Substitutions in a minibinder against a Flavobacterium hydroperoxide reductase

A proline sits in a short kink between two stretches of strand near the end of the target, the organic hydroperoxide reductase OsmC/OhrA from an unclassified Flavobacterium. That proline, the strands on either side and a neighbouring helix form the site for a 74-residue minibinder. All structures and binding effects here are computed, not measured, and may be mistaken.

Target sequence: MENILSYQVKTTWKESRVGEISSPVLNNVIEVATPPEFAKGIAGLWSPEHLLAGAVSSCFMTTFLAVAEKMRMKFIRFDCTATLFLERTEGKLNAIQITIHPTITVSNSHDSGKGLKVLDVSAKSCIISNMLKPEITIIPQIIVEMHRTV

Starting binder sequence: KKERMIIILNVKTEEGEVSASLELEDNSPDVLAKAIERVEKMYEKTDDEEKKEALEQIRDSLESALEEELEEEQ

Predicted structure:
């Protein structure tokens, strides 16, 4: 096996339920904590749950950008909301679903038509979503901003 | 395991209000052609000029998507 890519991060405990995620090749660190819904959790900080949702939403974005460029689709805005759902059943906590709501804004119907194909290809190509056990549901939206006359 | 993707097409005014909306279960030629027929019927049933313009944008989007899908078979 050749051509292996690797991406390394380190999580360091700092205090209480708080730590930092870093990598020698990254300029910034991410402060992380147990989320407030768990014992001794801390509100207002990133959590492992947020990072997982963020990996999914950012993977969709980067995939979309590559596919849109290849298909020469022009767009005005892109947003993507990912939600991780956990279920507690008899003391066990399981990840059961991730939903993804990408929103793309375009200025004309030609790019909207291309967008349908770009979204289909992007949904099938997202590596991070394809490796996860929870079911991934994708509900994309294309917004065409209507132009007024001359 | 079969994934289901529902695509939402919205047309917004410059003020940001949704003038017309359509849901698609996929982008296959059959679904696109059927959606075009639905949009044409919605167009005929409304007297609202702004909604008519929005429905024309949706129809044009669907026709562009259908042309893209059919050209891939050439």
């Amino acid at each position: 096996m050749e051509n292996i890519l690797s991406y390394q991060v380190k999580t360091t405990w700092k205090e209480s339920r708080v730590g930092e995620i870093s990598s020698p090749v990254l300029n910034n660190v991410i402060e992380v904590a147990t989320p407030p819904e768990f014992a001794k959790g801390i509100a207002g900080l990133w959590s492992p749950e947020h990072l997982l949702a963020g990996a999914v939403s950012s993977c969709f974005m980067t995939t979309f950008l590559a596919v849109a460029e290849k298909m020469r689709m022009k767009f005005i805005r892109f947003d993507c909301t990912a939600t991780l759902f956990l279920e507690r059943t008899e003391g066990k906590l399981n990840a059961i679903q991730i939903t993804i709501h990408p929103t793309i804004t375009v200025s004309n119907s030609h790019d909207s038509g291309k967008g349908l194909k770009v979204l289909d290809v992007s949904a099938k190509s997202c590596i991070i979503s394809n490796m996860l056990k929870p079911e991934i549901t994708i509900i994309p939206q294309i917004i065409v901003e209507m132009h007024r006359t001359v | 395991k079969k994934e289901r993707m529902i695509i939402i097409l919205n047309v917004k005014t410059e003020e940001g209000e949704v003038s017309a909306s359509l849901e698609l279960e996929d982008n296959s030629p059959d679904v696109l052609a059927k959606a075009i027929e639905r949009v044409e019927k919605m167009y005929e049933k409304t007297d609202d000029e702004e909604k008519k313009e929005a429905l024309e944008q949706i129809r044009d989007s669907l026709e562009s998507a259908l042309e893209e899908e059919l050209e891939e078979e050439q």

The binder's first strand pairs with the target's backbone at Pro140, Ile142, Val144 and Met146. Its second helix lies against the target helix bearing Ser109, Gly113, Leu116 and Lys117. Each step makes substitutions in the parent sequence, the best binder so far, and is compared with it. Substitutions are always in the binder, and residues numbered above 74 always belong to the target.

The first step changes isoleucine 8 to valine and leucine 9 to valine, giving a poorer predicted binder. The strand slides along the target: position 8 trades its backbone hydrogen bonds with Pro140 and Ile142 for Ile142 and Val144, and position 9 moves from Ile142 to Val144. The binder's Asn10 loses its hydrogen bond to Gln141. Valine suits a strand, but these shorter side chains may hold the original alignment less well.

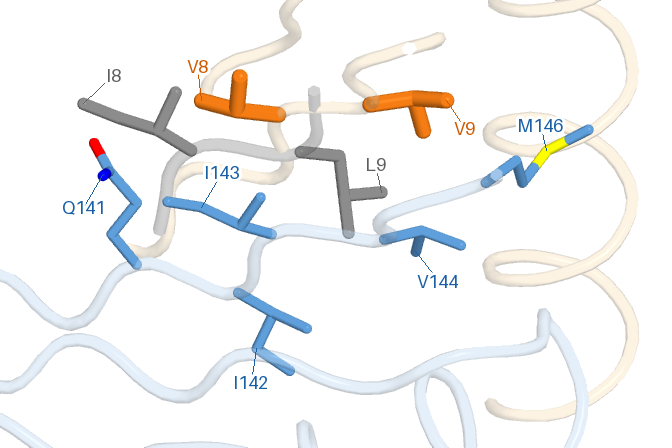
Isoleucine 8 to valine and leucine 9 to valine near Gln141, Ile142 and Val144, with the old binder laid onto the new pose, old side chains gray, new ones orange and target residues blue. Each close-up shows one of several predicted models, with close polar atoms joined by dashes; the text counts only contacts that most of the models share.

With asparagine 27 to glycine and alanine 54 to methionine, the design ranks far lower. In the parent, the loop residue Asn27 rests against Asp120, and Ala54 in the second helix only grazes Met146. The variant has no reliable placement on the target, so a loosened loop or a crowded helix can only be guessed at.

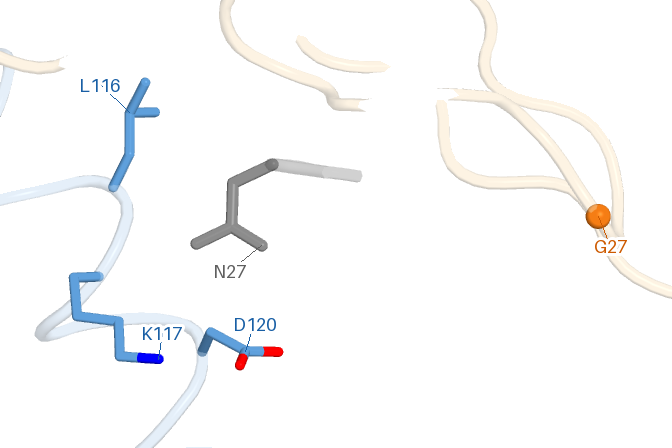
Asparagine 27 to glycine, laid onto the parent's pose near Leu116, Lys117 and Asp120.

Isoleucine 7 to arginine with lysine 12 to asparagine yields a much poorer predicted binder, with no dependable pose. Ile7 had nestled against Leu116 and Pro140, a nonpolar patch ill suited to a charge. Lys12 had laid its long chain over Ile143, which short, polar asparagine would struggle to cover. Either change could be responsible.

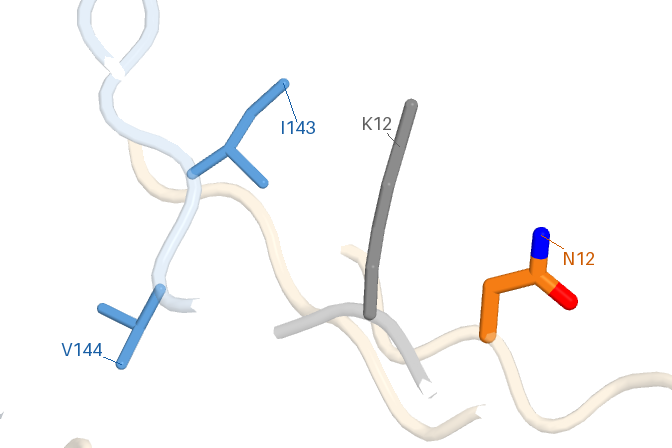
Lysine 12 to asparagine, laid onto the parent's pose beside Ile143 and Val144.

Next come glutamate 14 to arginine and aspartate 60 to alanine, and the design ranks about level with the parent. Glu14, in the loop after the first strand, only brushed Met146 and Arg148, and arginine finds no lasting partner. Position 60 stays at the fringe of Ser109. Neither acid seems to contribute much, and the starting sequence remains the parent.

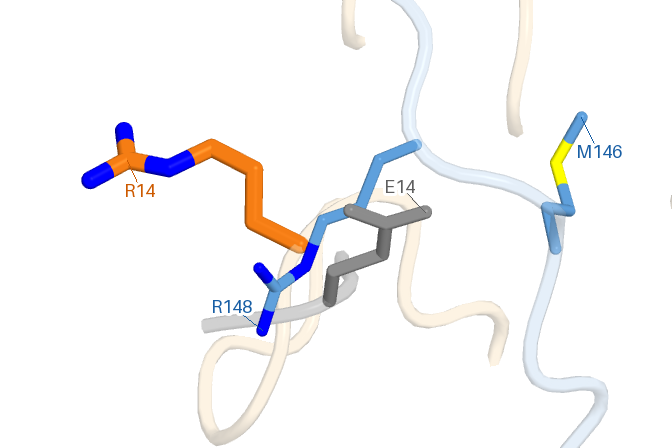
Glutamate 14 to arginine near Met146 and Arg148.

When glutamate 14 to arginine is paired with alanine 65 to valine, the variant ranks far lower. No convincing complex emerges. Since Arg14 was tolerated in the previous pairing, suspicion falls on valine. Ala65 faces Gly113 and Leu116 where the two helices meet, and a branched side chain may not fit there.

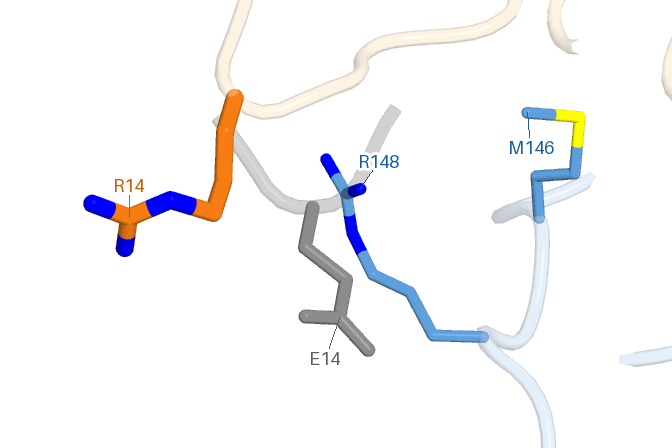
Glutamate 14 to arginine, laid onto the parent's pose near Met146 and Arg148.

Methionine 5 to phenylalanine with leucine 9 to valine makes neither a better nor a poorer predicted binder. The pose shifts, and Val9 again sits on Val144 instead of Ile142. Where Met5 touched Asp120, Ile138 and Pro140, the ring meets Leu116, Leu119 and Pro140. The binder's Ile7 loses its hold on Leu116 and Pro140, so the contacts appear to be traded without net gain. The parent is kept.

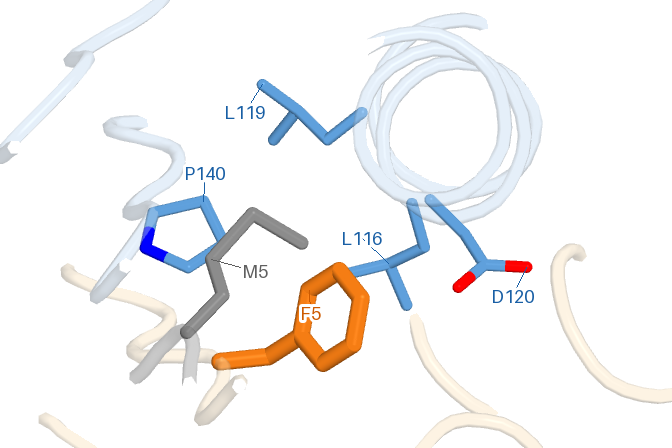
Methionine 5 to phenylalanine among Leu116, Leu119, Asp120 and Pro140, with the old binder laid onto the new pose.

Changing leucine 9 to glutamate and lysine 12 to arginine produces a far poorer predicted binder, whose position on the target is uncertain. Leu9 had leaned on Ile142, and burying a carboxylate there would probably be costly. Arginine keeps the charge of Lys12 but brings a broader tip to the Ile143 side of the strand. Their effects cannot be separated.

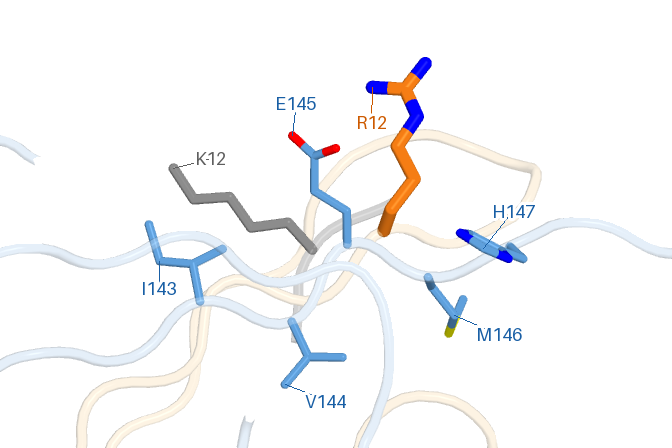
Lysine 12 to arginine, laid onto the parent's pose along Ile143, Val144, Glu145 and Met146.

The design carrying asparagine 10 to threonine and alanine 65 to glycine ranks higher. Thr10 keeps asparagine's packing and hydrogen bond with Gln141, along with the backbone pairing to Ile142 and Val144. Gly65 only skims Gly113 and Leu116, where alanine pressed on them. No new contact explains the gain, though threonine favors strands and glycine may ease a tight fit between the helices. Both substitutions enter the parent sequence.

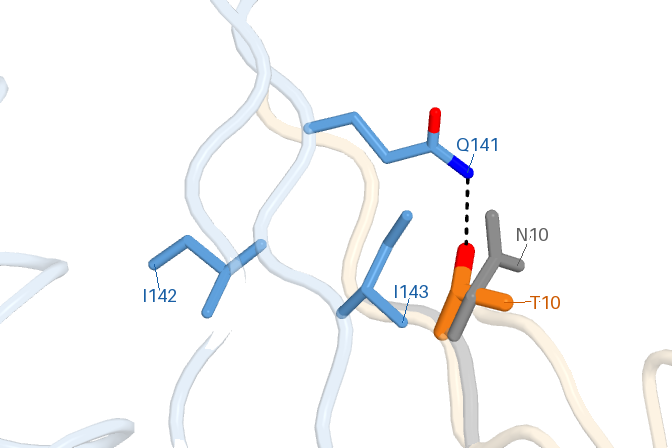
Asparagine 10 to threonine beside Gln141, Ile142 and Ile143.

Lysine 12 to tyrosine, together with glutamate 69 to tyrosine, ranks lower than this new parent. Tyr12 still covers Ile143, but the backbone hydrogen bonds to Val144 and Met146 are gone. On the helix, Tyr69 merely lies against Lys117, where glutamate formed a salt bridge. Both rings keep contact while giving up polar interactions, which plausibly accounts for the drop.

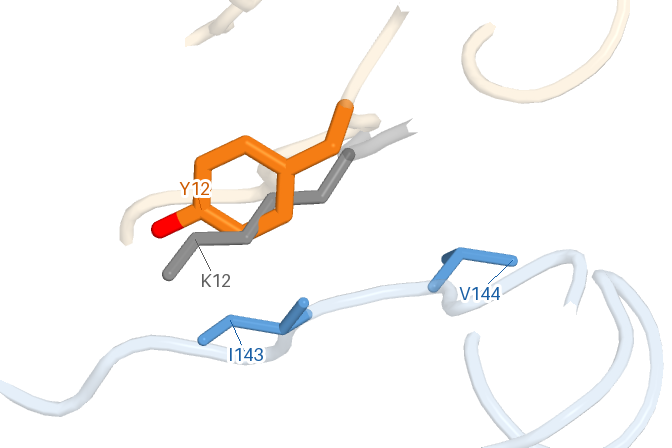
Lysine 12 to tyrosine next to Ile143 and Val144.

A much poorer predicted binder results from leucine 9 to phenylalanine and lysine 12 to arginine. Phe9 keeps Ile142 and reaches Leu116, while the binder's Leu24 loses Leu116 and its Glu69 loses the salt bridge to Lys117. Arg12 retains lysine's contacts and pairs with Glu145, but also approaches the positive Arg77. Displacement by the ring or charge repulsion may outweigh the added contacts.

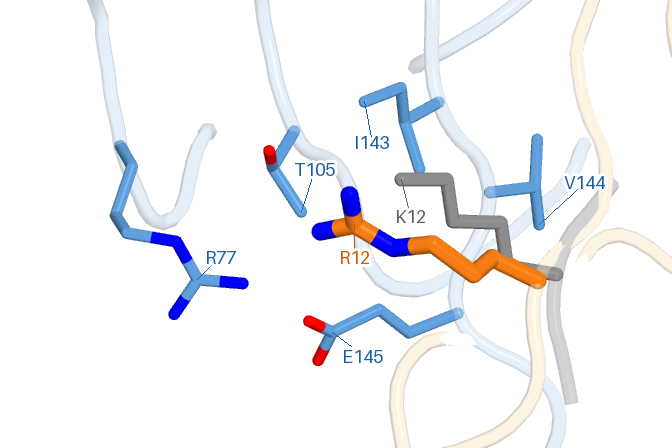
Lysine 12 to arginine among Arg77, Ile143 and Glu145.

After isoleucine 8 to proline and glutamate 72 to valine, the design ranks far lower, and its pose cannot be trusted. Ile8 had touched Ile139 and Gln141 while pairing with the backbone of Pro140 and Ile142. Proline lacks the amide hydrogen that such pairing uses, and valine cannot replace the salt bridge from Glu72 to Lys117. Both parts of the interface are likely to suffer.

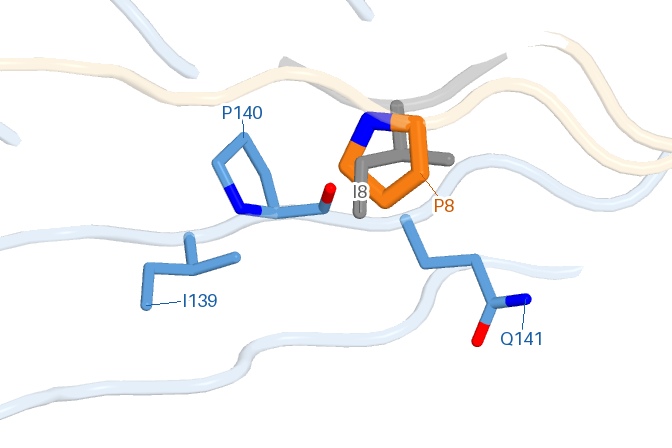
Isoleucine 8 to proline by Ile139, Pro140 and Gln141.

Glutamate 3 to asparagine plus threonine 10 to phenylalanine is a poorer predicted binder. Near the binder's N-terminus, Asn3 settles on Ile136, which glutamate hardly reached. Phe10 preserves the backbone pairing and spreads over Gln141 and Ile143, but cannot hydrogen bond to Gln141 as threonine did. The binder's Ile8 also loses Gln141. More nonpolar surface may be a poor exchange for that polar contact.

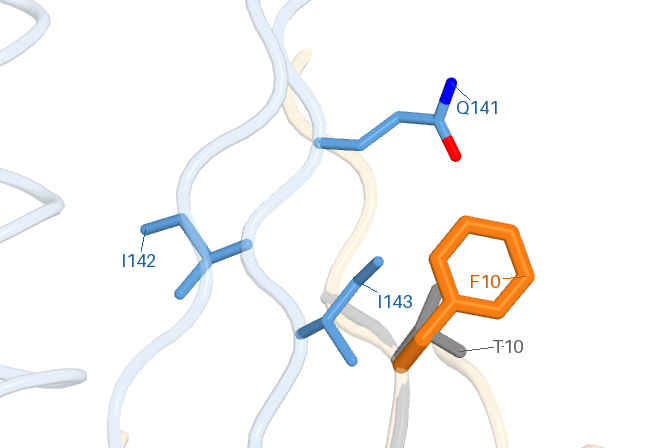
Threonine 10 to phenylalanine against Gln141, Ile142 and Ile143.

The following step takes threonine 10 to serine and lysine 12 to tyrosine, and it ranks far lower. No credible pose is found. Serine keeps a hydroxyl that could reach Gln141, but lacks threonine's preference for strands, and Tyr12 earlier came with lost pairing to Val144 and Met146. Together they may destabilize this end of the strand.

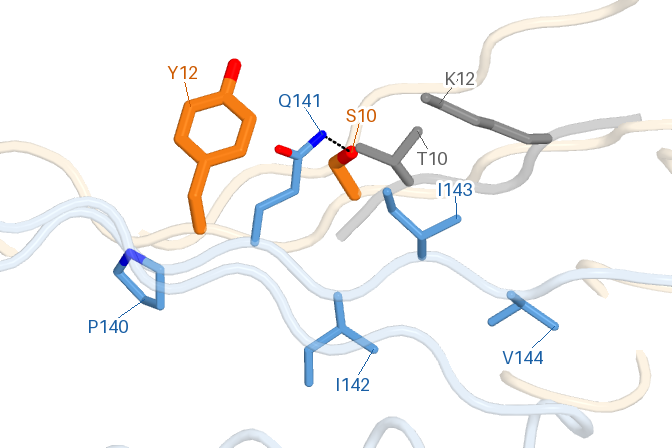
Threonine 10 to serine and lysine 12 to tyrosine along the target from Pro140 to Val144.

Arginine 4 to histidine and isoleucine 8 to leucine leave the ranking essentially unchanged. Arg4 had backbone hydrogen bonds to Ile136 and Ile138, whereas His4 only grazes Ile138. Leu8 gives up Ile139 but keeps Gln141 and the pairing with Pro140 and Ile142. The strand's beginning seems forgiving while its middle stays paired. Neither substitution is carried forward.

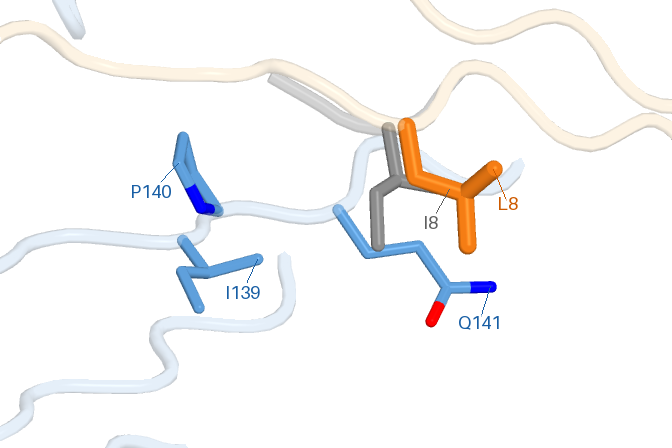
Isoleucine 8 to leucine near Ile139, Pro140 and Gln141.

With glutamate 14 to proline and serine 64 to histidine, the variant is a better predicted binder. In the current parent, Glu14 touches His147 and hydrogen bonds to the backbone of Arg148. Proline gives up that bond but fits against Met146, His147 and Arg148, and may stiffen the loop. On the helix, His64 rests on Ser109 and His110, which serine scarcely reached. Either could supply the gain, and both join the parent sequence.

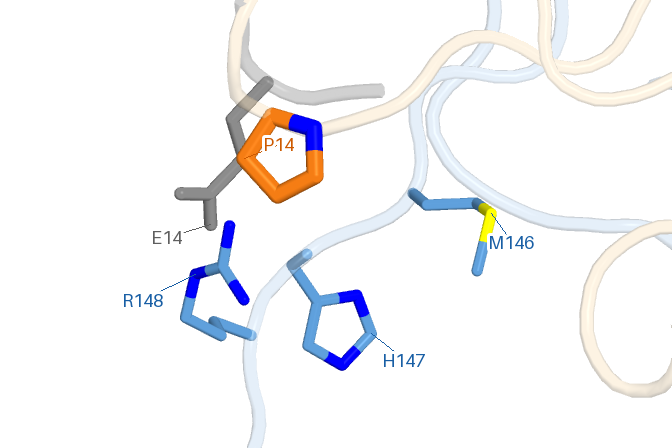
Glutamate 14 to proline against Met146, His147 and Arg148.

Leucine 32 to phenylalanine combined with glycine 65 to isoleucine ranks far lower. In the first helix, position 32 goes from a glancing touch on Leu116 to contact with Lys117, and Ile65 now presses on Gly113. Contacts rearrange well beyond these sites, with the binder's Val11 and Pro14 losing Met146 and its Met5 losing Ile138. As with valine earlier, bulk at position 65 may prop the helices apart, although Phe32 could share the blame.

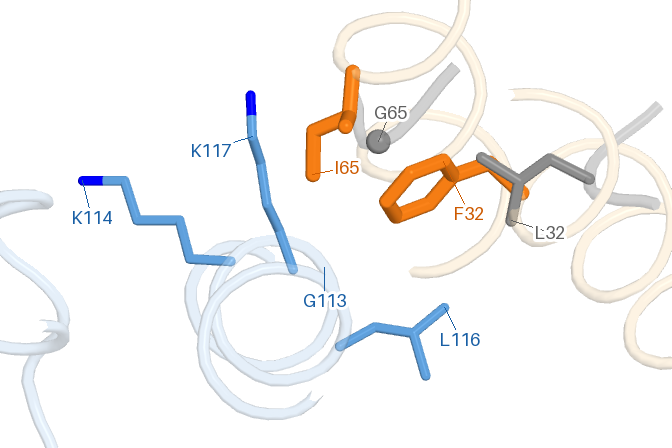
Glycine 65 to isoleucine and leucine 32 to phenylalanine near Gly113, Leu116 and Lys117, with the old binder laid onto the new pose.

The best design overall carries asparagine 10 to threonine, glutamate 14 to proline, serine 64 to histidine and alanine 65 to glycine. It is a far better predicted binder than the start, and its interface is modelled with confidence.

Final binder sequence: KKERMIIILTVKTPEGEVSASLELEDNSPDVLAKAIERVEKMYEKTDDEEKKEALEQIRDSLEHGLEEELEEEQ

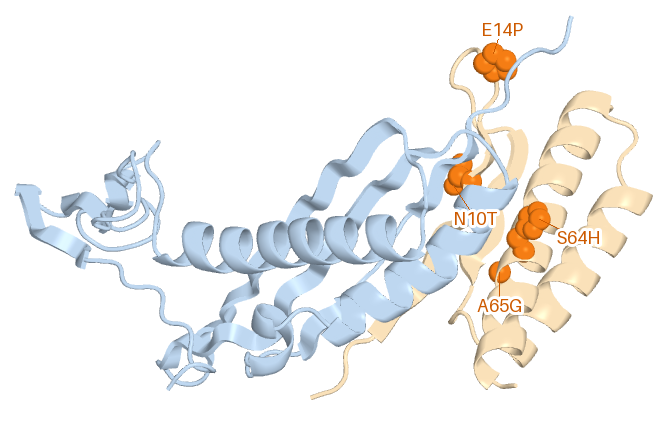
The whole final complex, with the target pale blue, the binder pale orange and side chains that differ from the start as orange spheres.

For this target, the predictions favor a binder strand paired with the backbone from Ile138 to Met146. Nonpolar side chains at binder positions 5, 7, 9 and 11 cover Leu116, Pro140, Ile142 and Met146. On the strand's other face, they favor isoleucine or leucine at 8, threonine at 10 to hydrogen bond with Gln141, and lysine at 12 over Ile143. Every variant that replaces that lysine ranks lower, though always with a second substitution. Beyond the strand, proline at 14 fits the target's tail, and Glu15 pairs with Arg148.

On the binder's second helix, the predictions favor histidine at 64 against Ser109 and His110, minimal bulk at 65 opposite Gly113, and glutamates at 69 and 72 for Lys117. They disfavor charges at 7 or 9, proline within the paired strand, large rings at 9, 10 or 12, and branched side chains at 65. Because the substitutions come in pairs, each preference for a single position remains an inference.